# Designing an antibody against RecX

The target is the regulatory protein RecX from Micrococcales.

Target sequence: MVEPLLDRFEDVGLVDDASYAEMLVRTRHGERGLSRRAIATELRRRGLDDETAAAALGQVDDDSEAEAAHELARARLRRTAGLDRDVRIRRAVGALARKGYSPSLAFEVVQRELDREEGGDGGADGPW

Starting antibody Fv, numbered sequentially along each chain: VH: EVQLLESGGGVVQPGGSLRLSCAASGFQLEFNDLNWVRQAPGRGLEWVSAIIGPPAFTYYADSVKGRFTISRDNSKNTLYLQMNSLRAEDTAVYYCAKSDENDDSDDDSEPMKYWGQGTLVTVSS VL: DIVMTQSPLSLPVTPGEPASISCRSSQSLELNYDDNALDWYLQKPGQSPQLLIYLDPKRDSGVPDRFSGSGSGTDFTLKISRVEAEDVGVYYCMQTKSDPPTFGQGTRLEIK

Predicted structure:
């Protein structure tokens, strides 16, 4: 049986709460592309207080979140290139939604990336 | 452990209404791909409806469009299917199913991996 | 809608022998990288469907390697190299290329 202490480094004396929270934010956003909202949910589930969580989440800004969303959308669209357009959109939006990105941002990002793909090179010349 | 449990099935007259529930545990419903699939007695599987995220992303089979409404309550971690104007051909076992989210790997497929045990809806006079 | 057609509809087999189930789609399900927009499910008697194969031919984790998917374009096959008693049930293919996703009518595998 895996013991609960595997979920909390503080219980074994490795780090304090602030350092633990900062490590989680960095790894979840940097490695998995999670939004601040998704990471905040995980920090609360792991028992970190609101002040510690908010301080750690400060290391992720709007630009970093937007770029992570674009990278996720591109990756998902590449994998689904043979599916019908509506299915590709729903799957890509779903993937961003599961990472905690808002519906409006997810739809906007997916549409922009799909338009770039269909426009032939992914340049910055789109109407947005 | 992902678990899904349907409820709310029963016997209803044509034109009647039922609301099915699917209680989820082991994951958060928010922004997951959730599906309803039905199976008429002695028949094959038929996809009915799916929901992704807040209500802007709902999908329905043509046979139920306008009569069924998929929804969820994230605070109760429960998926719903509101069925109105029921017909004899809606008689079936209704399953809820969750797609497998493999967002942390190169494999972006989302097959329906997790299924409940089903709830029977019988529409007869 | 993409129509999925399975054959045979009933497949009696002797334990230990191989079995093959055919699935044909009304449109190509080919994707990039040798994947296909097709999943296979097994529904054992009295149970809910369970996933066997996704993005044909990828096998779901925990599924025995005696199950294998193959095919391309519009023609797909699920093979069971040696049928066991626990393999009894109804097998369904399902396309995931176009909305709505659609199932084949099912192939009932039975022990003779």
């Amino acid at each position: 049986m895996v013991e609960p202490l595997l979920d909390r480094f503080e219980d074994v004396g490795l780090v304090d709460d602030a350092s633990y929270a900062e490590m989680l934010v960095r790894t979840r956003h940097g490695e998995r592309g999670l939004s601040r909202r998704a990471i905040a949910t995980e920090l609360r589930r792991r028992g970190l207080d609101d002040e510690t969580a908010a301080a750690a989440l400060g290391q992720v800004d709007d630009d970093s979140e937007a770029e992570a969303a674009h990278e996720l959308a591109r990756a998902r669209l590449r994998r689904t290139a043979g599916l019908d357009r509506d299915v590709r959109i729903r799957r890509a939006v779903g993937a961003l939604a599961r990472k905690g990105y808002s519906p409006s941002l997810a739809f906007e990002v997916v549409q922009r990336e799909l338009d770039r793909e269909e426009g032939g090179d992914g340049g910055a010349d789109g109407p947005w | 452990e992902v678990q899904l449990l349907e409820s709310g099935g029963g016997v209803v007259q044509p034109g009647g209404s039922l609301r099915l529930s699917c209680a989820a545990s082991g994951f958060q419903l928010e922004f997951n791909d959730l599906n309803w699939v039905r199976q008429a007695p002695g028949r094959g599987l038929e996809w009915v409806s799916a929901i992704i995220g807040p209500p802007a992303f709902t999908y329905y089979a043509d046979s139920v469009k306008g009569r069924f409404t998929i929804s969820r309550d994230n605070s109760k971690n429960t998926l719903y299917l509101q069925m109105n104007s029921l017909r004899a051909e809606d008689t079936a076992v209704y399953y809820c199913a969750k797609s497998d989210e493999n967002d942390d790997s190169d494999d972006d497929s989302e097959p329906m991996k997790y299924w409940g045990q089903g709830t029977l809806v019988t529409v007869s006079s | 809608d993409i129509v999925m057609t399975q054959s045979p509809l009933s497949l009696p087999v002797t334990p230990g022998e191989p079995a093959s189930i055919s699935c044909r789609s009304s449109q190509s399900l080919e994707l990039n990288y040798d994947d296909n927009a097709l999943d296979w499910y097994l529904q054992k008697p009295g149970q809910s469907p369970q996933l066997l194969i996704y993005l044909d031919p990828k096998r779901d984790s925990g599924v025995p390697d005696r199950f294998s998917g193959s095919g391309s374009g519009t023609d797909f096959t699920l093979k069971i190299s040696r049928v066991e008693a626990e393999d009894v049930g109804v097998y369904y293919c399902m396309q995931t290329k176009s909305d709505p996703p659609t199932f084949g009518q099912g192939t009932r595998l039975e022990i003779k």

All structures and binding changes here come from computational predictions, not measurements.

## Light-chain S98F and D99V

Problem: How do two hydrophobic swaps in CDR-L3 fare?

Solution: Predicted binding is sharply reduced, so the starting antibody remains the template. Light-chain S98 hydrogen-bonds to target D84, and D99 forms a salt bridge with target R90. Neither new side chain can do likewise, though the variant cannot be placed reliably.

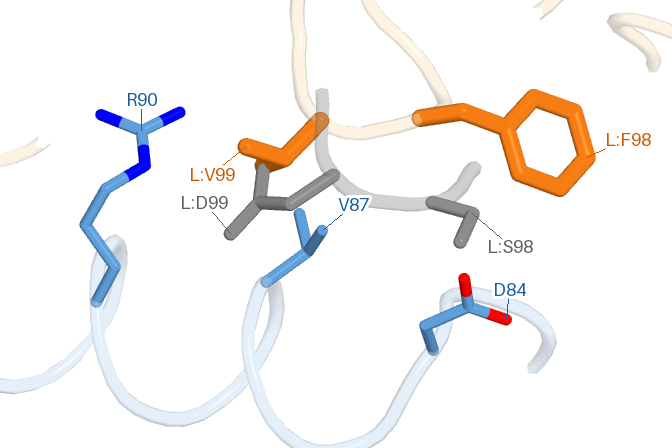
Light-chain S98F and D99V near target D84, V87 and R90, with old side chains gray, new ones orange and target residues blue. Throughout, dashed lines are the polar contacts of just the one model drawn; the text follows the consensus of the predictions, so the two can differ.

## Heavy-chain D108Q, light-chain T96W

Problem: What does losing an acid and adding an aromatic ring do?

Solution: Predicted binding is essentially unchanged, and the template stays. Heavy-chain Q108 loses the salt bridge to target R76 but rests against R79 and T80. Light-chain W96 turns glancing contacts with target L83 and R91 into closer packing, perhaps offsetting that loss.

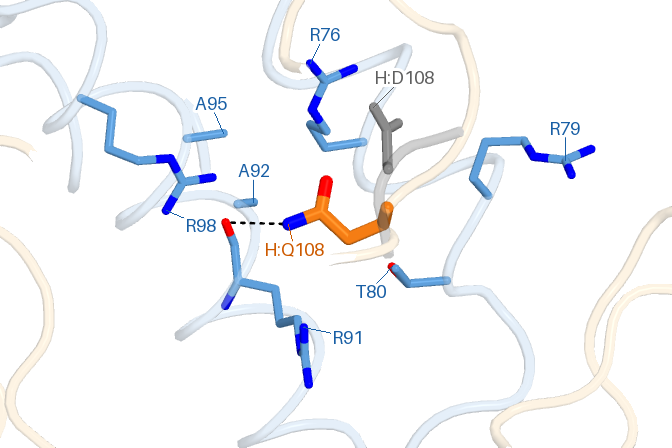
Heavy-chain D108Q near target R76, R79 and T80.

## Heavy-chain Y59W, light-chain N32L

Problem: Do a larger CDR-H2 ring and a greasier CDR-L1 matter?

Solution: Predicted binding holds about level, and neither swap is kept. Heavy-chain W59 lies against target R90, as tyrosine does. Light-chain N32 only grazes target A81, and leucine finds no lasting partner.

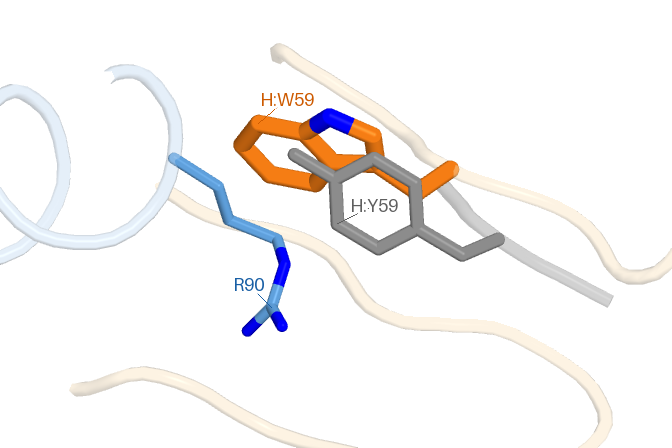
Heavy-chain Y59W beside target R90.

## Heavy-chain D103I and E110K, light-chain Y33V

Problem: What if CDR-H3 trades away two acids while CDR-L1 loses a ring?

Solution: This design is expected to be a weaker binder and is dropped. Heavy-chain D103 and E110 both pair with target R76 and R98, whereas light-chain Y33 has no steady partner. The new pose is uncertain, but lysine would plausibly be repelled by those arginines.

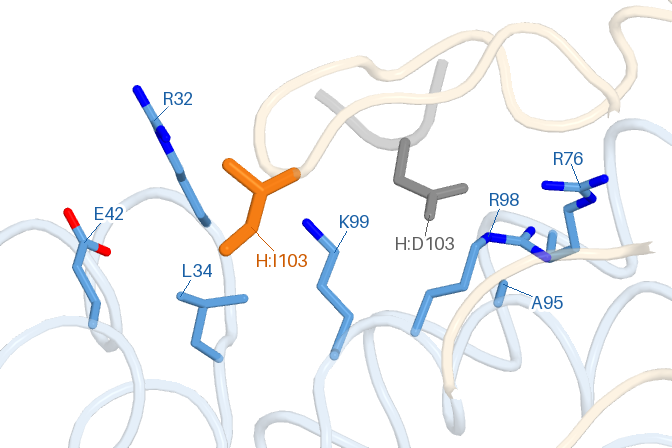
Heavy-chain D103I, overlaid on the template's pose, near target R76, R98 and K99.

## Heavy-chain F57I, D103F and E110R

Problem: What about a ring and an arginine at those acidic positions, with isoleucine in CDR-H2?

Solution: The swaps are predicted to impair binding and are discarded. The same salt bridges are forfeited, along with the heavy-chain F57 ring that covers target V93, P103 and F107. Without a dependable pose, the cause remains uncertain.

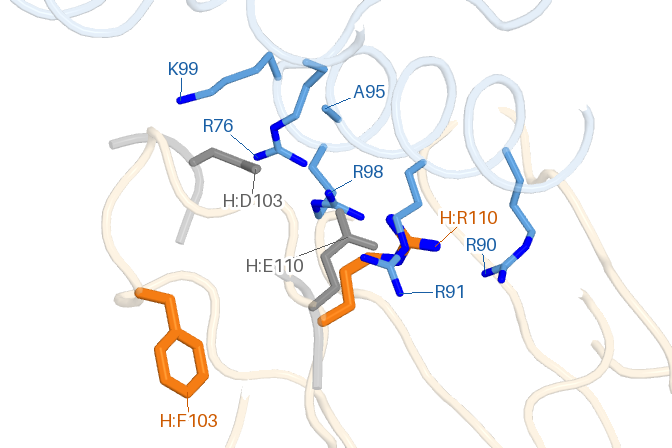
Heavy-chain D103F and E110R near target R76, R91 and R98.

## Heavy-chain E101N, light-chain L31F and N32G

Problem: How do a CDR-H3 amide and a reshaped CDR-L1 perform?

Solution: Predicted binding is improved, and this design becomes the template. Light-chain F31 keeps leucine's contacts with target G82 and L83 and also reaches T80. Light-chain G32 forms a backbone hydrogen bond with target A81, perhaps thanks to glycine's flexibility. Heavy-chain N101 still leans on target R98, while heavy-chain E110 loses its bridge to target R76. No swap can be credited alone.

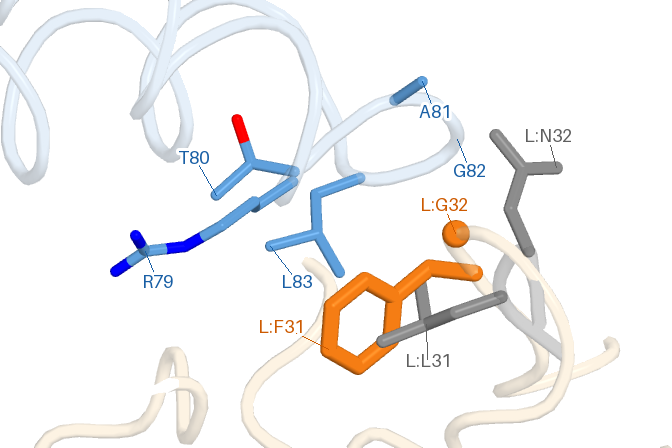
Light-chain L31F and N32G along target T80, A81, G82 and L83.

## Heavy-chain D108T, light-chain D99E

Problem: What comes of neutralizing one aspartate and lengthening another?

Solution: The pair is expected to hurt, so the template stands. Heavy-chain T108 loses target R76 and T80. Light-chain E99 still pairs with target R90 but leaves V87, and heavy-chain E110 loses its bridge to target R90. Since the D108Q design holds level, the missing charge may not be the whole explanation.

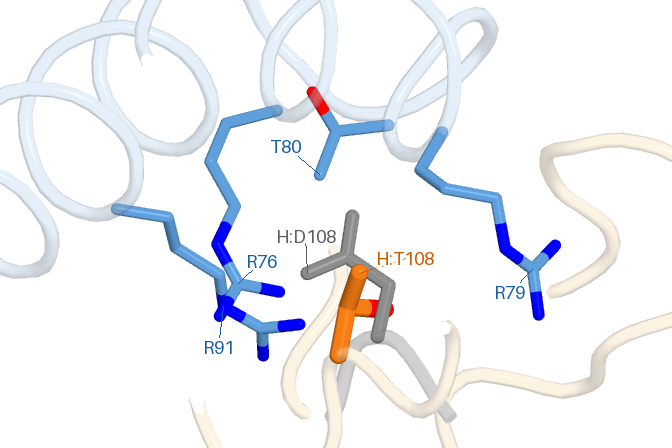
Heavy-chain D108T near target R76, R79, T80 and R91.

## Heavy-chain F57Y and E110G

Problem: What happens with an added hydroxyl and a deleted side chain?

Solution: Predicted binding is reduced, and both swaps are dropped. Heavy-chain residue 57 shifts from target R90 to F107. Glycine gives up heavy-chain E110's bridges to target R90 and R98 and its packing against R91, probably the larger loss.

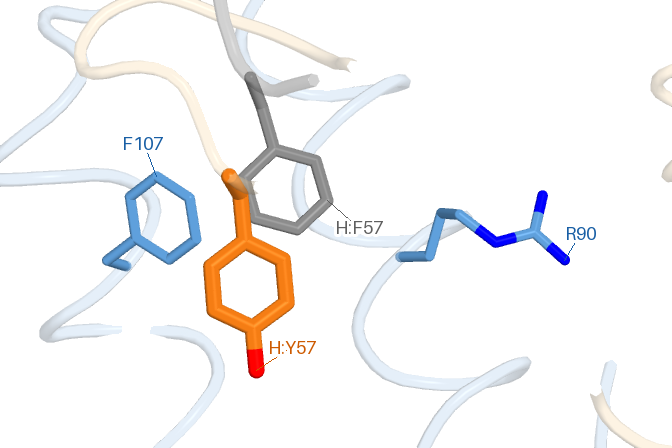
Heavy-chain F57Y near target R90 and F107.

## Heavy-chain P55G, light-chain K97R

Problem: What do a CDR-H2 glycine and a CDR-L3 arginine bring?

Solution: This design is expected to be a stronger binder and becomes the template. Light-chain R97 stays against target L83, trading a backbone hydrogen bond with D84 for a bond to G82's backbone. Heavy-chain G55 lets go of target P103, but heavy-chain A56 takes over, and heavy-chain F57 reaches target I89. A more flexible loop may settle better, though either swap could be responsible.

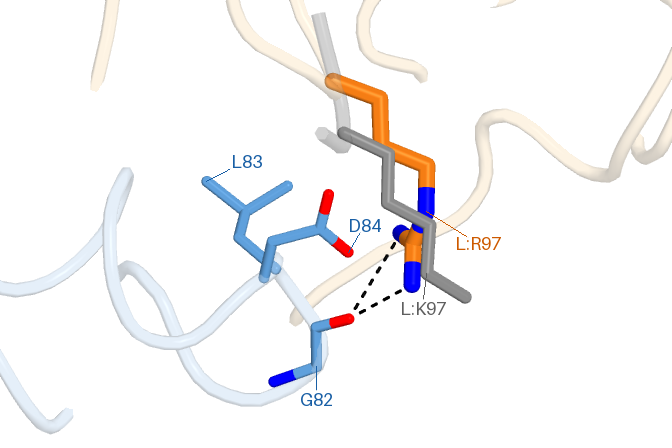
Light-chain K97R beside target G82, L83 and D84.

## Heavy-chain F31I, P54V and D107L

Problem: How does an aliphatic side chain in each heavy-chain CDR fare?

Solution: Predicted binding falls, leaving the template in place. Heavy-chain F31 spans target A38, T41, R98 and G100, whereas isoleucine merely brushes R98. Heavy-chain V54 keeps target P103 but loses A97, and heavy-chain position 107 remains peripheral. Lost packing is a likely cause.

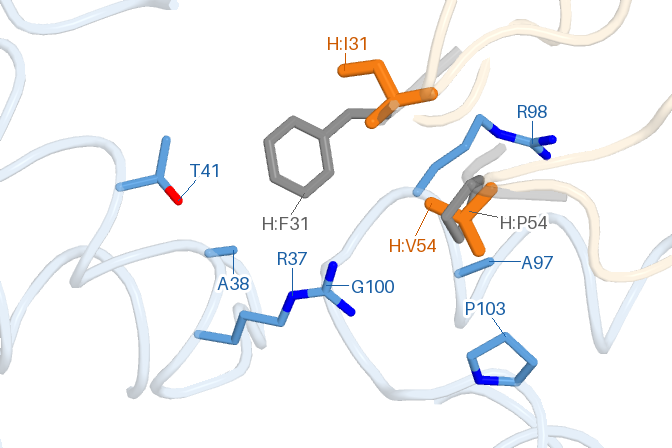
Heavy-chain F31I and P54V near target A38, T41, A97, R98 and P103.

## Heavy-chain I52L and S99A

Problem: Do two conservative swaps register?

Solution: They are predicted to impair binding and are not kept. Heavy-chain L52 retains target G94 and adds R90, while heavy-chain position 99 has no steady contact either way. Heavy-chain D103 slips off target A95, but the contacts do not clearly explain the result.

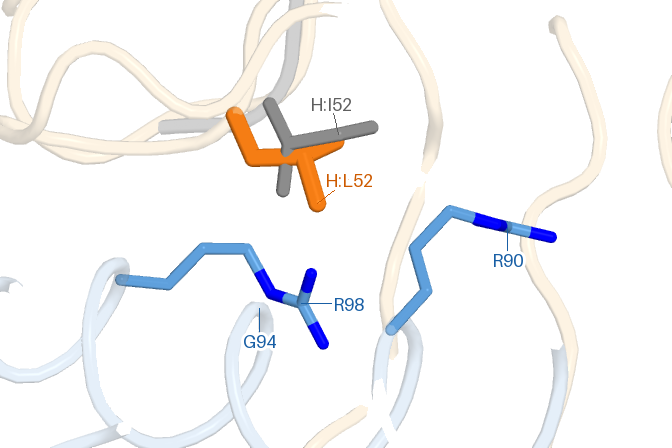
Heavy-chain I52L near target R90, G94 and R98.

## Heavy-chain F31T, I52F and E110D

Problem: What if one ring goes, another arrives and an acid shortens?

Solution: A much weaker binder is expected, so the template stays. Heavy-chain F52 adds target R90 and V93, but heavy-chain T31 only skims target A97 and R98. Heavy-chain D110 loses glutamate's bridges to target R90 and R91, suggesting that reach matters alongside charge.

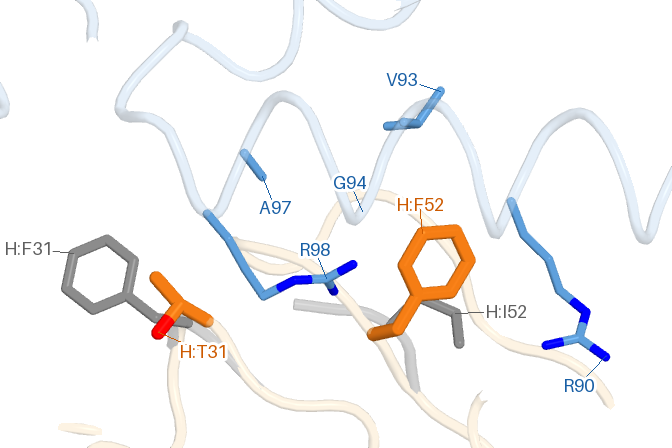
Heavy-chain F31T and I52F near target V93, G94, A97 and R98, with the template overlaid on the new pose.

## Heavy-chain F31I, light-chain Y33E

Problem: How does this isoleucine do alongside a new CDR-L1 acid?

Solution: Predicted binding is reduced, and the design is set aside. Light-chain position 33 has no steady partner before or after. Heavy-chain I31 again abandons target A38, T41 and G100, pointing to the missing ring.

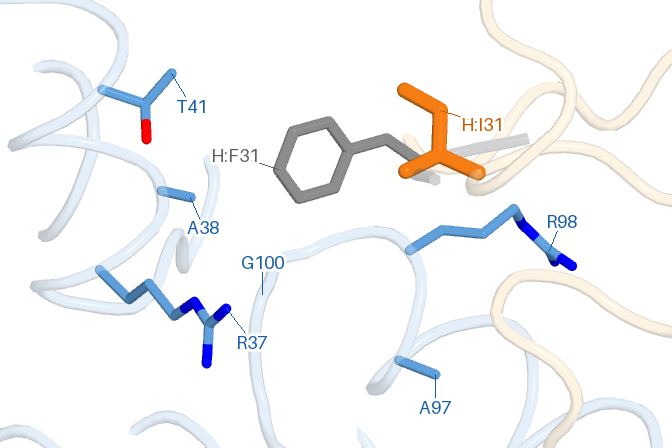
Heavy-chain F31I near target A38, T41, R98 and G100.

## Heavy-chain D33L and D107L

Problem: Can leucines stand in for two aspartates?

Solution: The swaps are expected to hurt badly and are dropped. Heavy-chain D33 forms a salt bridge with target R98, which leucine cannot. Heavy-chain position 107 just grazes target R76 and R79 either way, making D33L the likelier cause. Heavy-chain F57 also loses target I89 and R90.

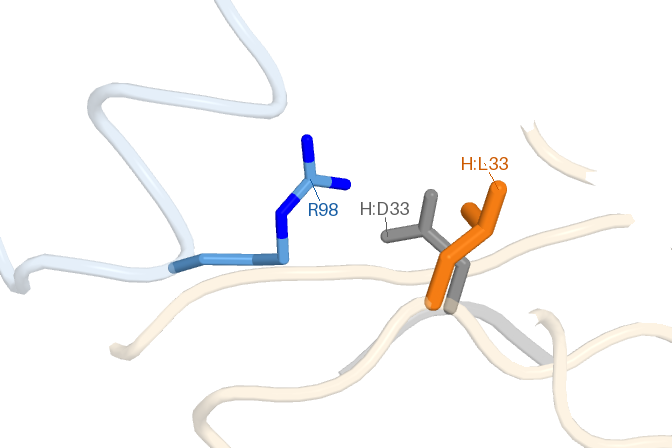
Heavy-chain D33L beside target R98.

## Heavy-chain N102S, light-chain F31G

Problem: What do smaller residues in CDR-H3 and CDR-L1 do?

Solution: Predicted binding is greatly reduced, and the template holds. Heavy-chain N102 has only a faint contact with target R76 to lose. Light-chain G31 has no side chain to cover target L83, probably the greater cost, and heavy-chain D104 loses its bridge to target K99.

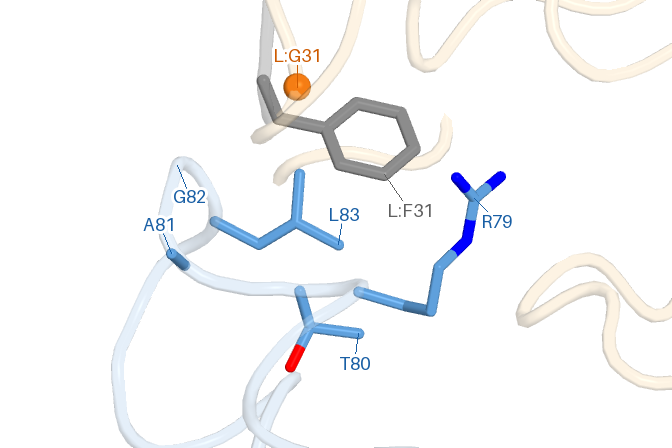
Light-chain F31G near target G82 and L83.

## What RecX wants from a binder

The best design carries heavy-chain P55G and E101N with light-chain L31F, N32G and K97R. Its predicted binding is far better than the starting antibody's, with a confidently modelled interface.

Final sequence: VH: EVQLLESGGGVVQPGGSLRLSCAASGFQLEFNDLNWVRQAPGRGLEWVSAIIGPGAFTYYADSVKGRFTISRDNSKNTLYLQMNSLRAEDTAVYYCAKSDNNDDSDDDSEPMKYWGQGTLVTVSS VL: DIVMTQSPLSLPVTPGEPASISCRSSQSLEFGYDDNALDWYLQKPGQSPQLLIYLDPKRDSGVPDRFSGSGSGTDFTLKISRVEAEDVGVYYCMQTRSDPPTFGQGTRLEIK

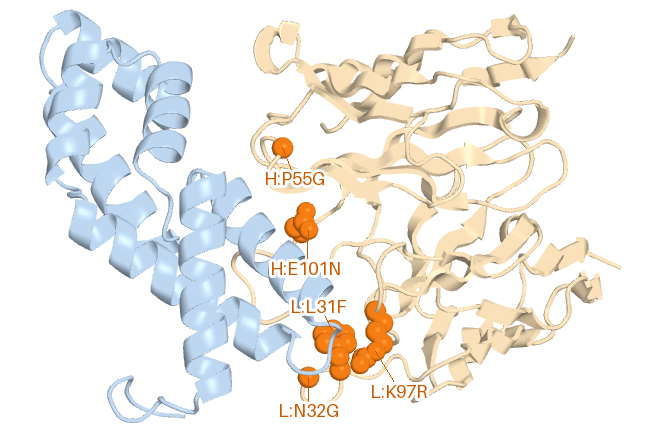
The final complex, with the target pale blue, the antibody pale orange and changed side chains as orange spheres.

The predictions favor acids facing RecX's basic helices. Heavy-chain E30 meets target R37, D33 meets R98, D103 meets R76 and R98, and D104 meets R32 and K99. Heavy-chain E110 pairs with target R90 and R91, and light-chain D99 with R90. Heavy-chain D108 also forms bridges but appears more negotiable.

They also favor phenylalanine at heavy-chain 31, against target A38, T41 and R98, and at heavy-chain 57, against target I89, V93 and F107, with heavy-chain I52 retained over target G94. The target's A81–L83 loop suits a bulky hydrophobe at light-chain 31, with backbone bonds from light-chain G32 and R97.

Although swaps are only tested in combination, the predictions argue against shrinking position 31 on either chain, making the key acids hydrophobic or positive, and shortening heavy-chain E110.